A protein surface that sets nonpolar side chains beside positively charged ones poses a mixed problem: a binder must cover the former while finding partners for the latter. The target here, an REase AHJR-like domain-containing protein from a Syntrophomonadaceae bacterium, presented such a surface across its N-terminal helix and C-terminal strand. The binder was a nanobody. All structures and effects on binding were computed, and none was measured.

Target sequence: MTGFVYYTILCRMIKKYQSQGYEIVTGKHPDYPDDIDHLLHSYRPDLVAHRNGSYLICDVETVETIDMNETIKHWELISNSKYSLDVALPINCYEHARSVAQKHQIQVLNWWKVLI

Starting nanobody: QVQLVESGGGSVQAGGSLRLSCAASGNISNIIMMGWFRQGPGKEREGVASISSDGSYKYYTDSVKGRFTISQDNAKNTIYLQMNSLKPEDTAMYFCAGVKDVGETENGVNLSIYWGRGTQVTVSS

Modelled complex:
């Protein structure tokens, strides 16, 4: 179930960003390259999109993949950078994840709540 | 809504092959992912293989890599699972699953998952 749901959300967000005029730079999808520039060497984001000189990182989580200790570390890394952070996750995880992000002063541009 | 109908299950000796089919019907225009799951005796249901509607993404669980192949025929709205070199451990009820993109609200994404009734695969030694 976890891999099926994760990659379903990943594919859906790729299509969404492309429809908004983003180019997909890298991600955990075989059609996109694995590499991204220097800032993210220690962390491979689920999805990186680019439009008009701006980079957007989308973290894709499921009930089974979300580990708030590791997830917060990644969100802090992105939040302390010049890159924007989106989060896509199951709607039943949203309130808890939002509360944790607020506690840690994480700036999330868009929360994409996925009902499945 | 969406109906998923599996076929091709049966009994086979270890080392043999089977080909499963899953036909989707109904309101299927926004299916974005389909896949195969299985549930063996006393085990939880696990993912086996999946394929995106545009064919750009395929996944296999480690225990079936190199032996199973997922494919699709979009003209027939059907996915297939070619199962080769079957082992007794592959014995399970095999289920088709499909995910439909049913819409988007502001900052919300709505997906619906549909399940078939399953087809039994039994591999004897």
């Amino acid at each position: 179930m976890t891999g099926f749901v994760y990659y379903t959300i990943l594919c859906r967000m790729i299509k969404k960003y492309q429809s908004q005029g983003y180019e997909i730079v890298t991600g955990k999808h075989p059609d996109y390259p694995d590499d991204i520039d220097h800032l993210l060497h220690s962390y491979r984001p689920d999805l990186v999109a680019h439009r008009n000189g701006s980079y957007l990182i989308c973290d894709v989580e499921t009930v089974e993949t979300i580990d708030m200790n590791e997830t917060i570390k990644h969100w802090e890394l992105i939040s302390n950078s010049k890159y924007s952070l989106d989060v896509a996750l199951p709607i039943n995880c949203y309130e808890h994840a939002r509360s944790v992000a607020q506690k840690h002063q994480i700036q999330v541009l868009n929360w994409w709540k996925v009902l499945i | 809504q969406v109906q998923l109908v599996e076929s091709g299950g049966g009994s086979v000796q270890a080392g043999g092959s089977l080909r499963l089919s899953c036909a989707a019907s109904g309101n299927i225009s926004n299916i974005i992912m389909m896949g195969w799951f299985r549930q063996g005796p006393g085990k939880e249901r696990e993912g086996v293989a999946s394929i995106s509607s545009d064919g750009s993404y395929k996944y296999y669980t480690d225990s079936v890599k190199g032996r199973f192949t997922i494919s699709q025929d979009n003209a027939k709205n059907t996915i297939y699972l070619q199962m080769n070199s079957l082992k007794p451990e592959d014995t399970a009820m095999y289920f088709c699953a499909g995910v439909k993109d049913v819409g988007e609200t502001e900052n919300g994404v709505n997906l619906s998952i549909y399940w078939g009734r399953g087809t039994q695969v039994t591999v004897s030694s």

Residues are numbered sequentially along each chain, without an antibody numbering scheme. Each mutant was made from the baseline, the best design up to that point, and replaced it only if predicted to be better.

## Mutant 1: I32L and S56D

Binder I32, in CDR1, packed against target T8 and R12, while S56, in CDR2, grazed the target's H29–D31 stretch. With I32L and S56D, the predicted interface was about as good as the baseline's, and neither was kept. The leucine lay against target R12 and K15, the aspartate found no steady partner, and binder M33 lost target T8. Leucine probably supplied similar nonpolar cover.

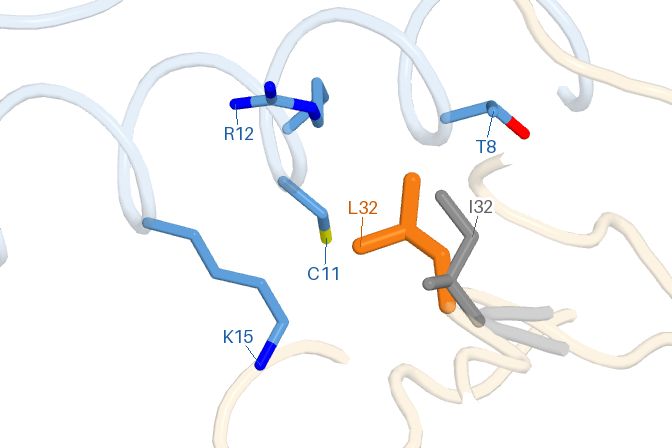
I32L near target T8, C11, R12 and K15, with the old side chain gray, the new one orange and target residues blue. Here and below, any dashes link polar atoms that lie close in one sampled model; the text goes by what most predictions agree on, which may be fewer bonds.

## Mutant 2: Y57R and L111I

Binder Y57, in CDR2, contacted target Y7, C11, H29 and P30. L111, in CDR3, packed against target V114 and I116 and hydrogen-bonded to L115, backbone to backbone. Given Y57R and L111I, predicted binding dropped sharply. The arginine lay on target L10 and I14, while the isoleucine kept the leucine's contacts and added T8 and R12. A charge on nonpolar surface may have been costly, but neither substitution was tested alone.

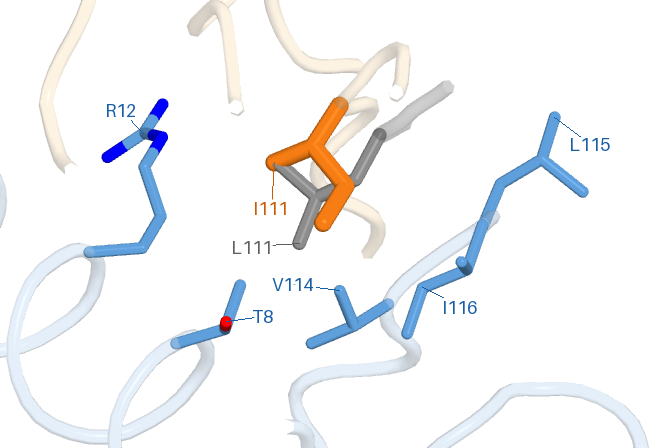
L111I beside target T8, R12, V114, L115 and I116.

## Mutant 3: I113R

Binder I113, in CDR3, rested against target M1 and F4. The I113R variant was judged a better binder in the prediction and became the baseline. The arginine only brushed target M1 and I116, so the contacts did not explain the gain.

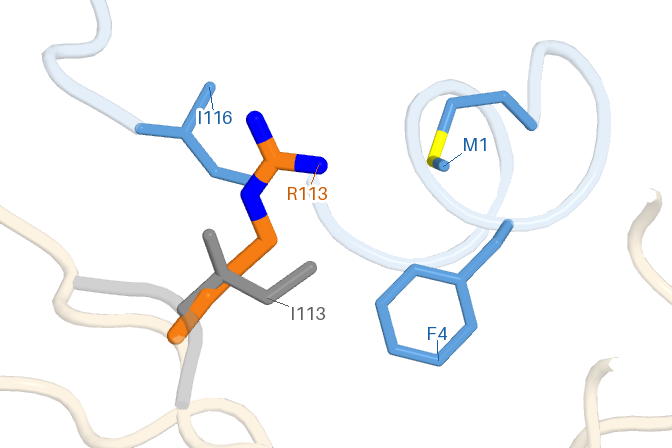
I113R with target M1, F4 and I116.

## Mutant 4: N107I

Binder N107, in CDR3, hydrogen-bonded to target N110, packed against W112 and made a backbone hydrogen bond with K113. Introduced into the baseline, N107I was a neutral change for predicted binding and was not kept. The isoleucine merely grazed target I91 and K113, while binder Y57 gained target L10. The asparagine's bonds therefore appeared dispensable.

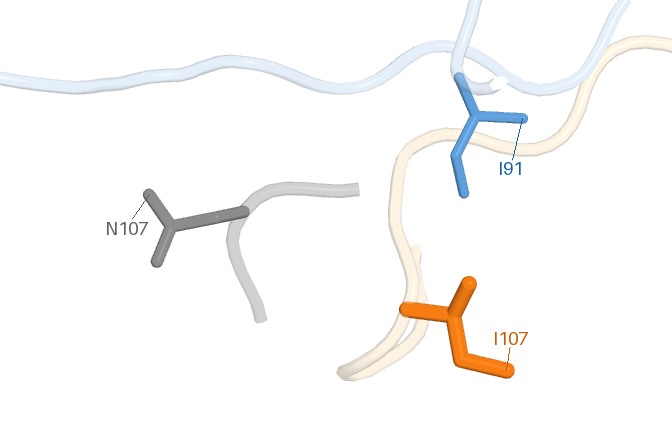
N107I near target I91, with the old binder laid onto the new pose.

## Mutant 5: I32E

In the baseline, binder I32 packed against target R12. The interface with I32E was predicted to be far worse, even though the glutamate formed a salt bridge with target K15. Binder Y57 also shifted from target I14 to Y7. Since leucine had been tolerated here, the new ion pair probably could not repay the lost nonpolar contact and the cost of stripping water from a carboxylate.

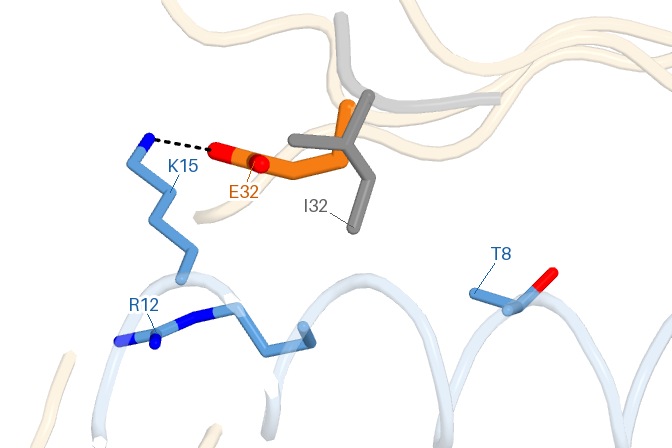
I32E among target T8, R12 and K15.

## Mutant 6: Y59F

Binder Y59, in CDR2, lay against target G3 and Y7. With Y59F, predicted binding stayed level, and the baseline stood. Phenylalanine made the same contacts, suggesting that the tyrosine hydroxyl contributed little.

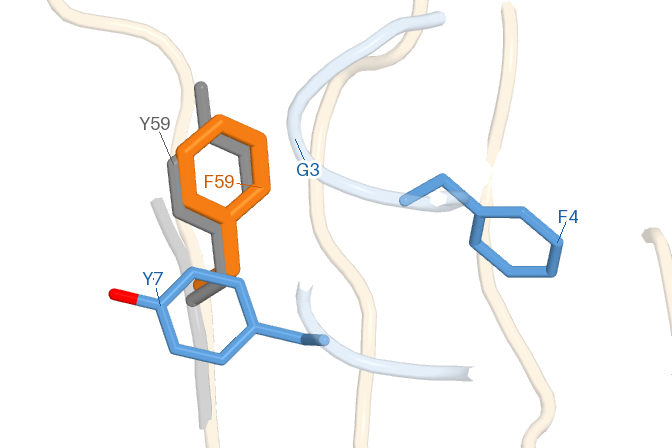
Y59F next to target G3, F4 and Y7.

## Mutant 7: S52R, N107S and R113K

Binder S52, in CDR2, lightly touched target C11. N107 engaged target N110, W112 and K113, and binder R113 brushed target M1 and I116. The variant with S52R, N107S and R113K was predicted to be a severely impaired binder. The new arginine packed against target C11, the serine kept only the backbone bond, and the lysine grazed target M1 and F4. Because N107I had been tolerated, suspicion fell more on the other substitutions, perhaps on the bulky cation introduced near a basic helix.

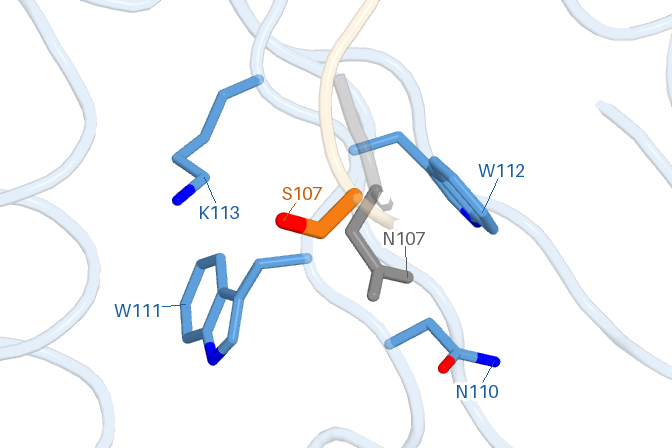
N107S along target N110, W111, W112 and K113.

## Mutant 8: M33I

Binder M33, in CDR1, covered target F4, Y7, T8 and C11. M33I made little difference to predicted binding and was left behind. Isoleucine lost C11 but kept the rest, so a shorter, branched nonpolar side chain seemed sufficient.

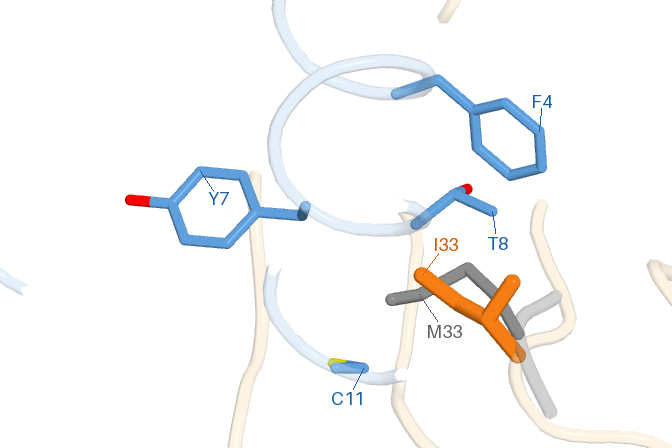
M33I facing target F4, Y7, T8 and C11.

## Mutant 9: Y57L and E106G

Binder Y57 now rested on target I14, and E106, in CDR3, had no steady contact. With Y57L and E106G, the predicted interface was better than the baseline's, and both were carried forward. The leucine packed against target L10 and C11, and the glycine lightly touched W112. Binder E104 gained packing against target R12, and N107 a hydrogen bond to the backbone of target W111. Leucine may have fitted the helix better, or glycine may have let CDR3 settle; their effects could not be separated.

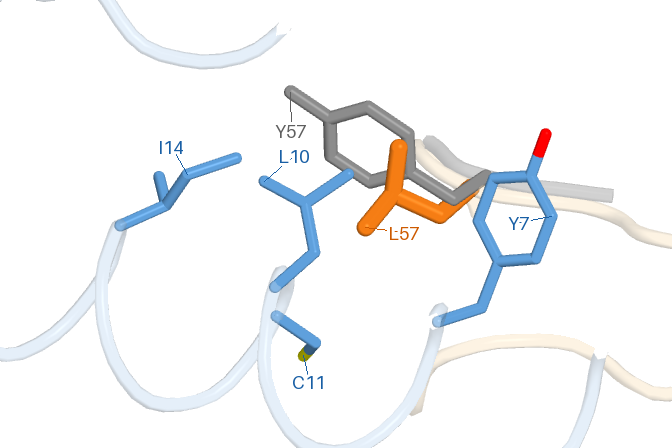
Y57L with target Y7, L10, C11 and I14.

## Mutant 10: E104D and L111Y

Binder E104, in CDR3, packed against and formed salt bridges with target R12 and K16. L111 sat among target R12, V114 and I116, its backbone bonded to L115. Given E104D and L111Y, predicted binding fell steeply. The complex could not be modelled reliably, leaving no new contacts to interpret. Aspartate may have been too short for the salt bridges, tyrosine too large for the leucine's place, or both.

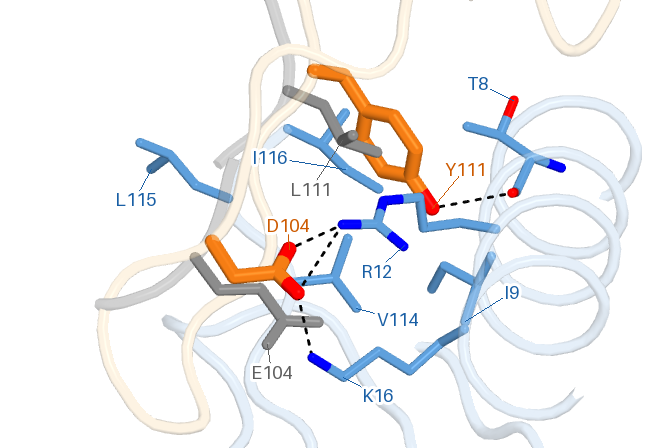
L111Y and E104D with target T8, I9, R12, K16, V114, L115 and I116.

## Mutant 11: G35N, V99Y and G103Y

Binder G35, in CDR1, grazed target F4. In CDR3, V99 packed against target F4 and T8, and G103 brushed R12. The computed verdict on G35N, V99Y and G103Y was a much weaker binder. The pose shifted: Y99 packed against target R12 and I116 and hydrogen-bonded to the I116 backbone, N35 touched the helix lightly, and Y103 had no steady partner. Binder M33 lost target F4, and E104 lost R12. The added bulk probably displaced the nanobody.

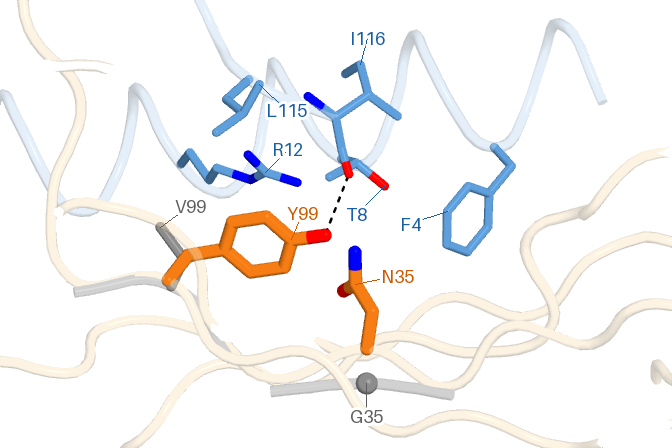
V99Y and G35N near target F4, T8, R12, L115 and I116, with the old binder laid onto the new pose.

## Mutant 12: S29R and S112E

Neither binder S29, in CDR1, nor S112, in CDR3, made steady contact with the target. Together, S29R and S112E were neutral for predicted binding and were not kept. The new residues also stayed clear of the target, which probably explains why their charges mattered little.

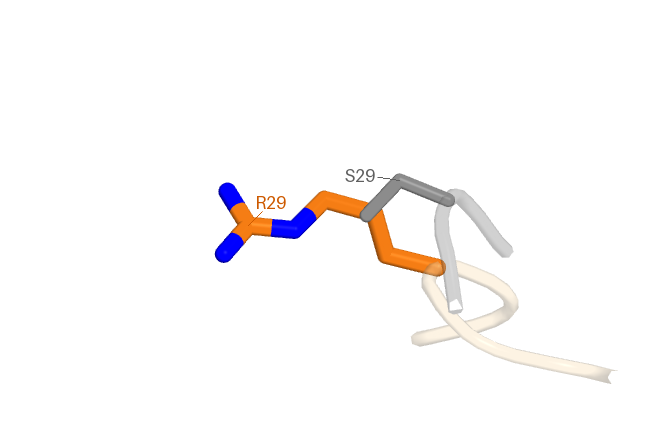
S29R, with no target residue close enough to be drawn.

## Mutant 13: Y59T

Binder Y59 still lay against target G3 and Y7. The predicted interface with Y59T roughly equalled that of the baseline, which was retained. Threonine kept only Y7, but binder I32 gained target T8, L57 gained Y7, and S56 hydrogen-bonded to H29. The ring appeared unnecessary, perhaps because these adjustments compensated.

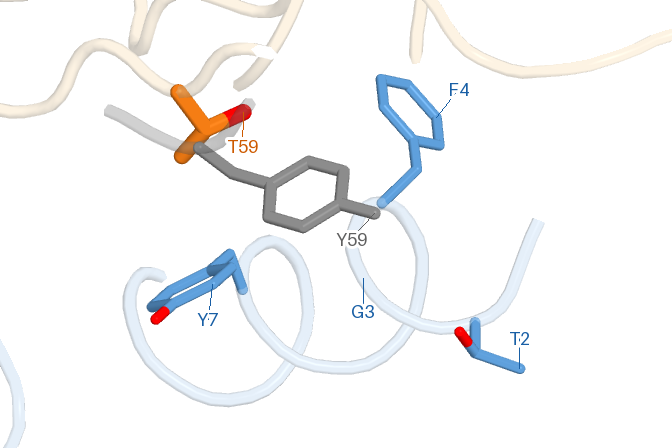
Y59T beside target T2, G3, F4 and Y7.

## Mutant 14: I32A, D54T and L111V

Binder I32 packed against target R12 and K15, and D54, in CDR2, formed a salt bridge with K15. L111 contacted target R12, V114 and I116. With I32A, D54T and L111V, predicted binding dropped substantially. Alanine only grazed K15, and threonine lost the salt bridge. Valine kept I116 and the backbone bond to target L115 and gained T8, but lost R12 and V114. Thinner packing and the missing ion pair may each have contributed.

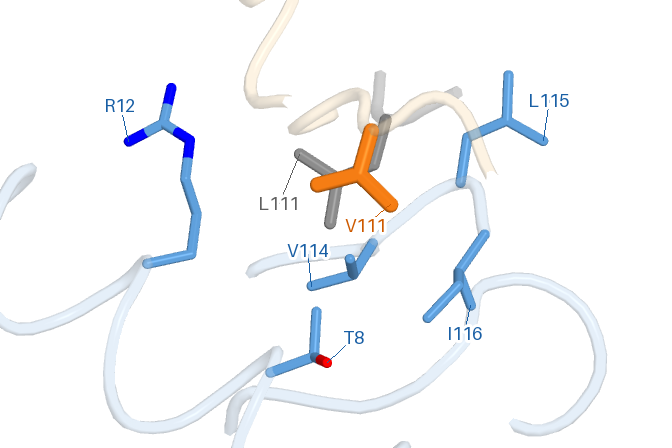
L111V among target T8, R12, V114, L115 and I116.

## Mutant 15: M33N, L57K and D101L

Binder M33 covered target F4, Y7 and T8, and L57 covered L10 and C11. D101, in CDR3, lay against target R12 and formed a salt bridge with it. The variant with M33N, L57K and D101L was predicted to be a far poorer binder, and no dependable pose emerged. Each substitution plausibly mismatched its surroundings, placing a polar group on nonpolar surface or removing the arginine's counter-charge, but none could be singled out.

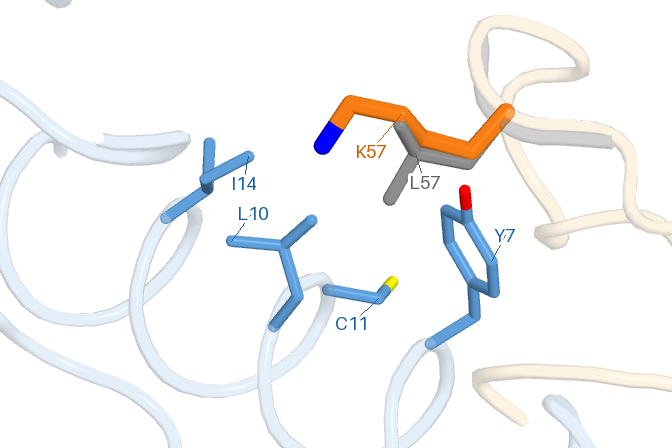
L57K with target Y7, L10, C11 and I14, the variant laid onto the earlier design's pose.

## Mutant 16: N110Y

Binder N110, in CDR3, made slight contact with target L115. N110Y proved a neutral change for predicted binding and was not adopted. The tyrosine packed against L115, while binder E104 lost its packing against target R12, so a gain and a loss may have cancelled.

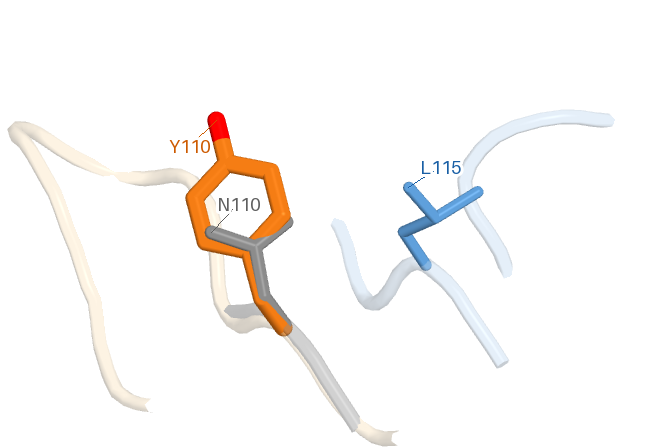
N110Y next to target L115.

## Mutant 17: N30G, G108F and V109I

Binder N30, in CDR1, had no steady contact. In CDR3, G108 brushed target K113, and V109 packed against target R12 and V114, with backbone hydrogen bonds to K113 and L115. The interface with N30G, G108F and V109I was predicted to be better, and this mutant became the baseline. The phenylalanine packed against target I91 and K113, the isoleucine added W112 to the valine's contacts, and G30 remained unengaged. Broader nonpolar cover of the strand was the likely reason, although no substitution was isolated.

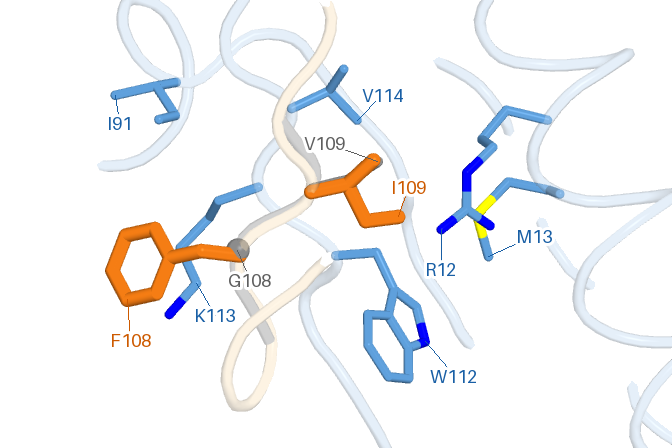
V109I and G108F with target R12, M13, I91, W112, K113 and V114.

## Mutant 18: L57V

Binder L57 packed against target L10 and C11. Given L57V, predicted binding held steady, and leucine was retained. Valine contacted target Y7 instead, suggesting that this position could use more than one part of the helix.

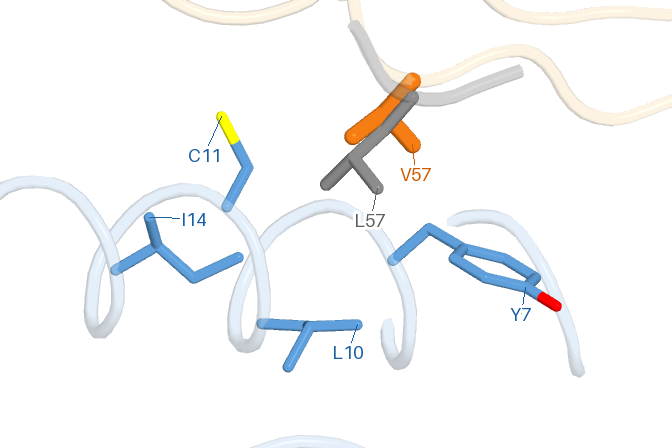
L57V near target Y7, L10, C11 and I14.

## What the target asked of a binder

The best design was mutant 17, which carried N30G, Y57L, E106G, G108F, V109I and I113R and was predicted to bind far better than the starting nanobody. Its interface was modelled with confidence.

Final nanobody: QVQLVESGGGSVQAGGSLRLSCAASGNISGIIMMGWFRQGPGKEREGVASISSDGSLKYYTDSVKGRFTISQDNAKNTIYLQMNSLKPEDTAMYFCAGVKDVGETGNFINLSRYWGRGTQVTVSS

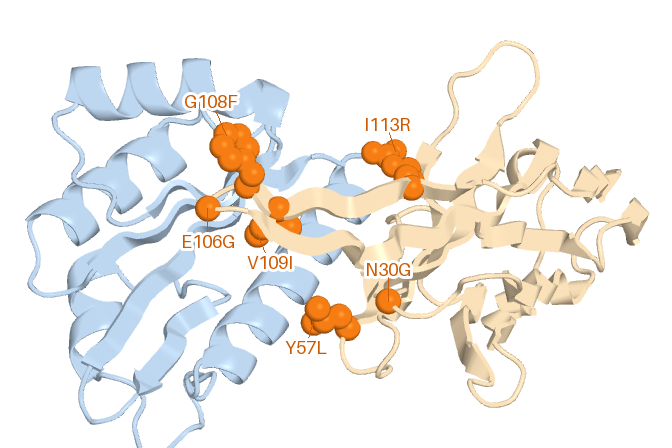
The final complex, with the target pale blue, the binder pale orange and side chains that differ from the start as orange spheres.

The predictions favored nonpolar cover of the target's N-terminal helix. Binder M33, F37 and V99 surrounded target F4, L57 covered L10 and C11, and I32 lay against R12 and K15. Conservative nonpolar replacements were tolerated at binder positions 32, 33 and 57, and position 59 needed no ring. The helix's charges were met by binder acids: D101 and E104 at target R12, and E104 also at K16.

Along the target's C-terminal strand, the predictions favored backbone pairing of CDR3 with target K113 and L115, reinforced by binder F108, I109 and L111. Every mutant that replaced that leucine fared much worse, though each had other substitutions. Arginine was preferred to isoleucine at binder position 113, for reasons the contacts left unclear.

The clearest thing to avoid was glutamate at binder position 32, even with a salt bridge on offer. Less certainly, because they came in combinations, the predictions disfavored cations at binder positions 52 and 57, added bulk at 35, 99 and 103, and shortening or removing the acids that faced the target's basic helix.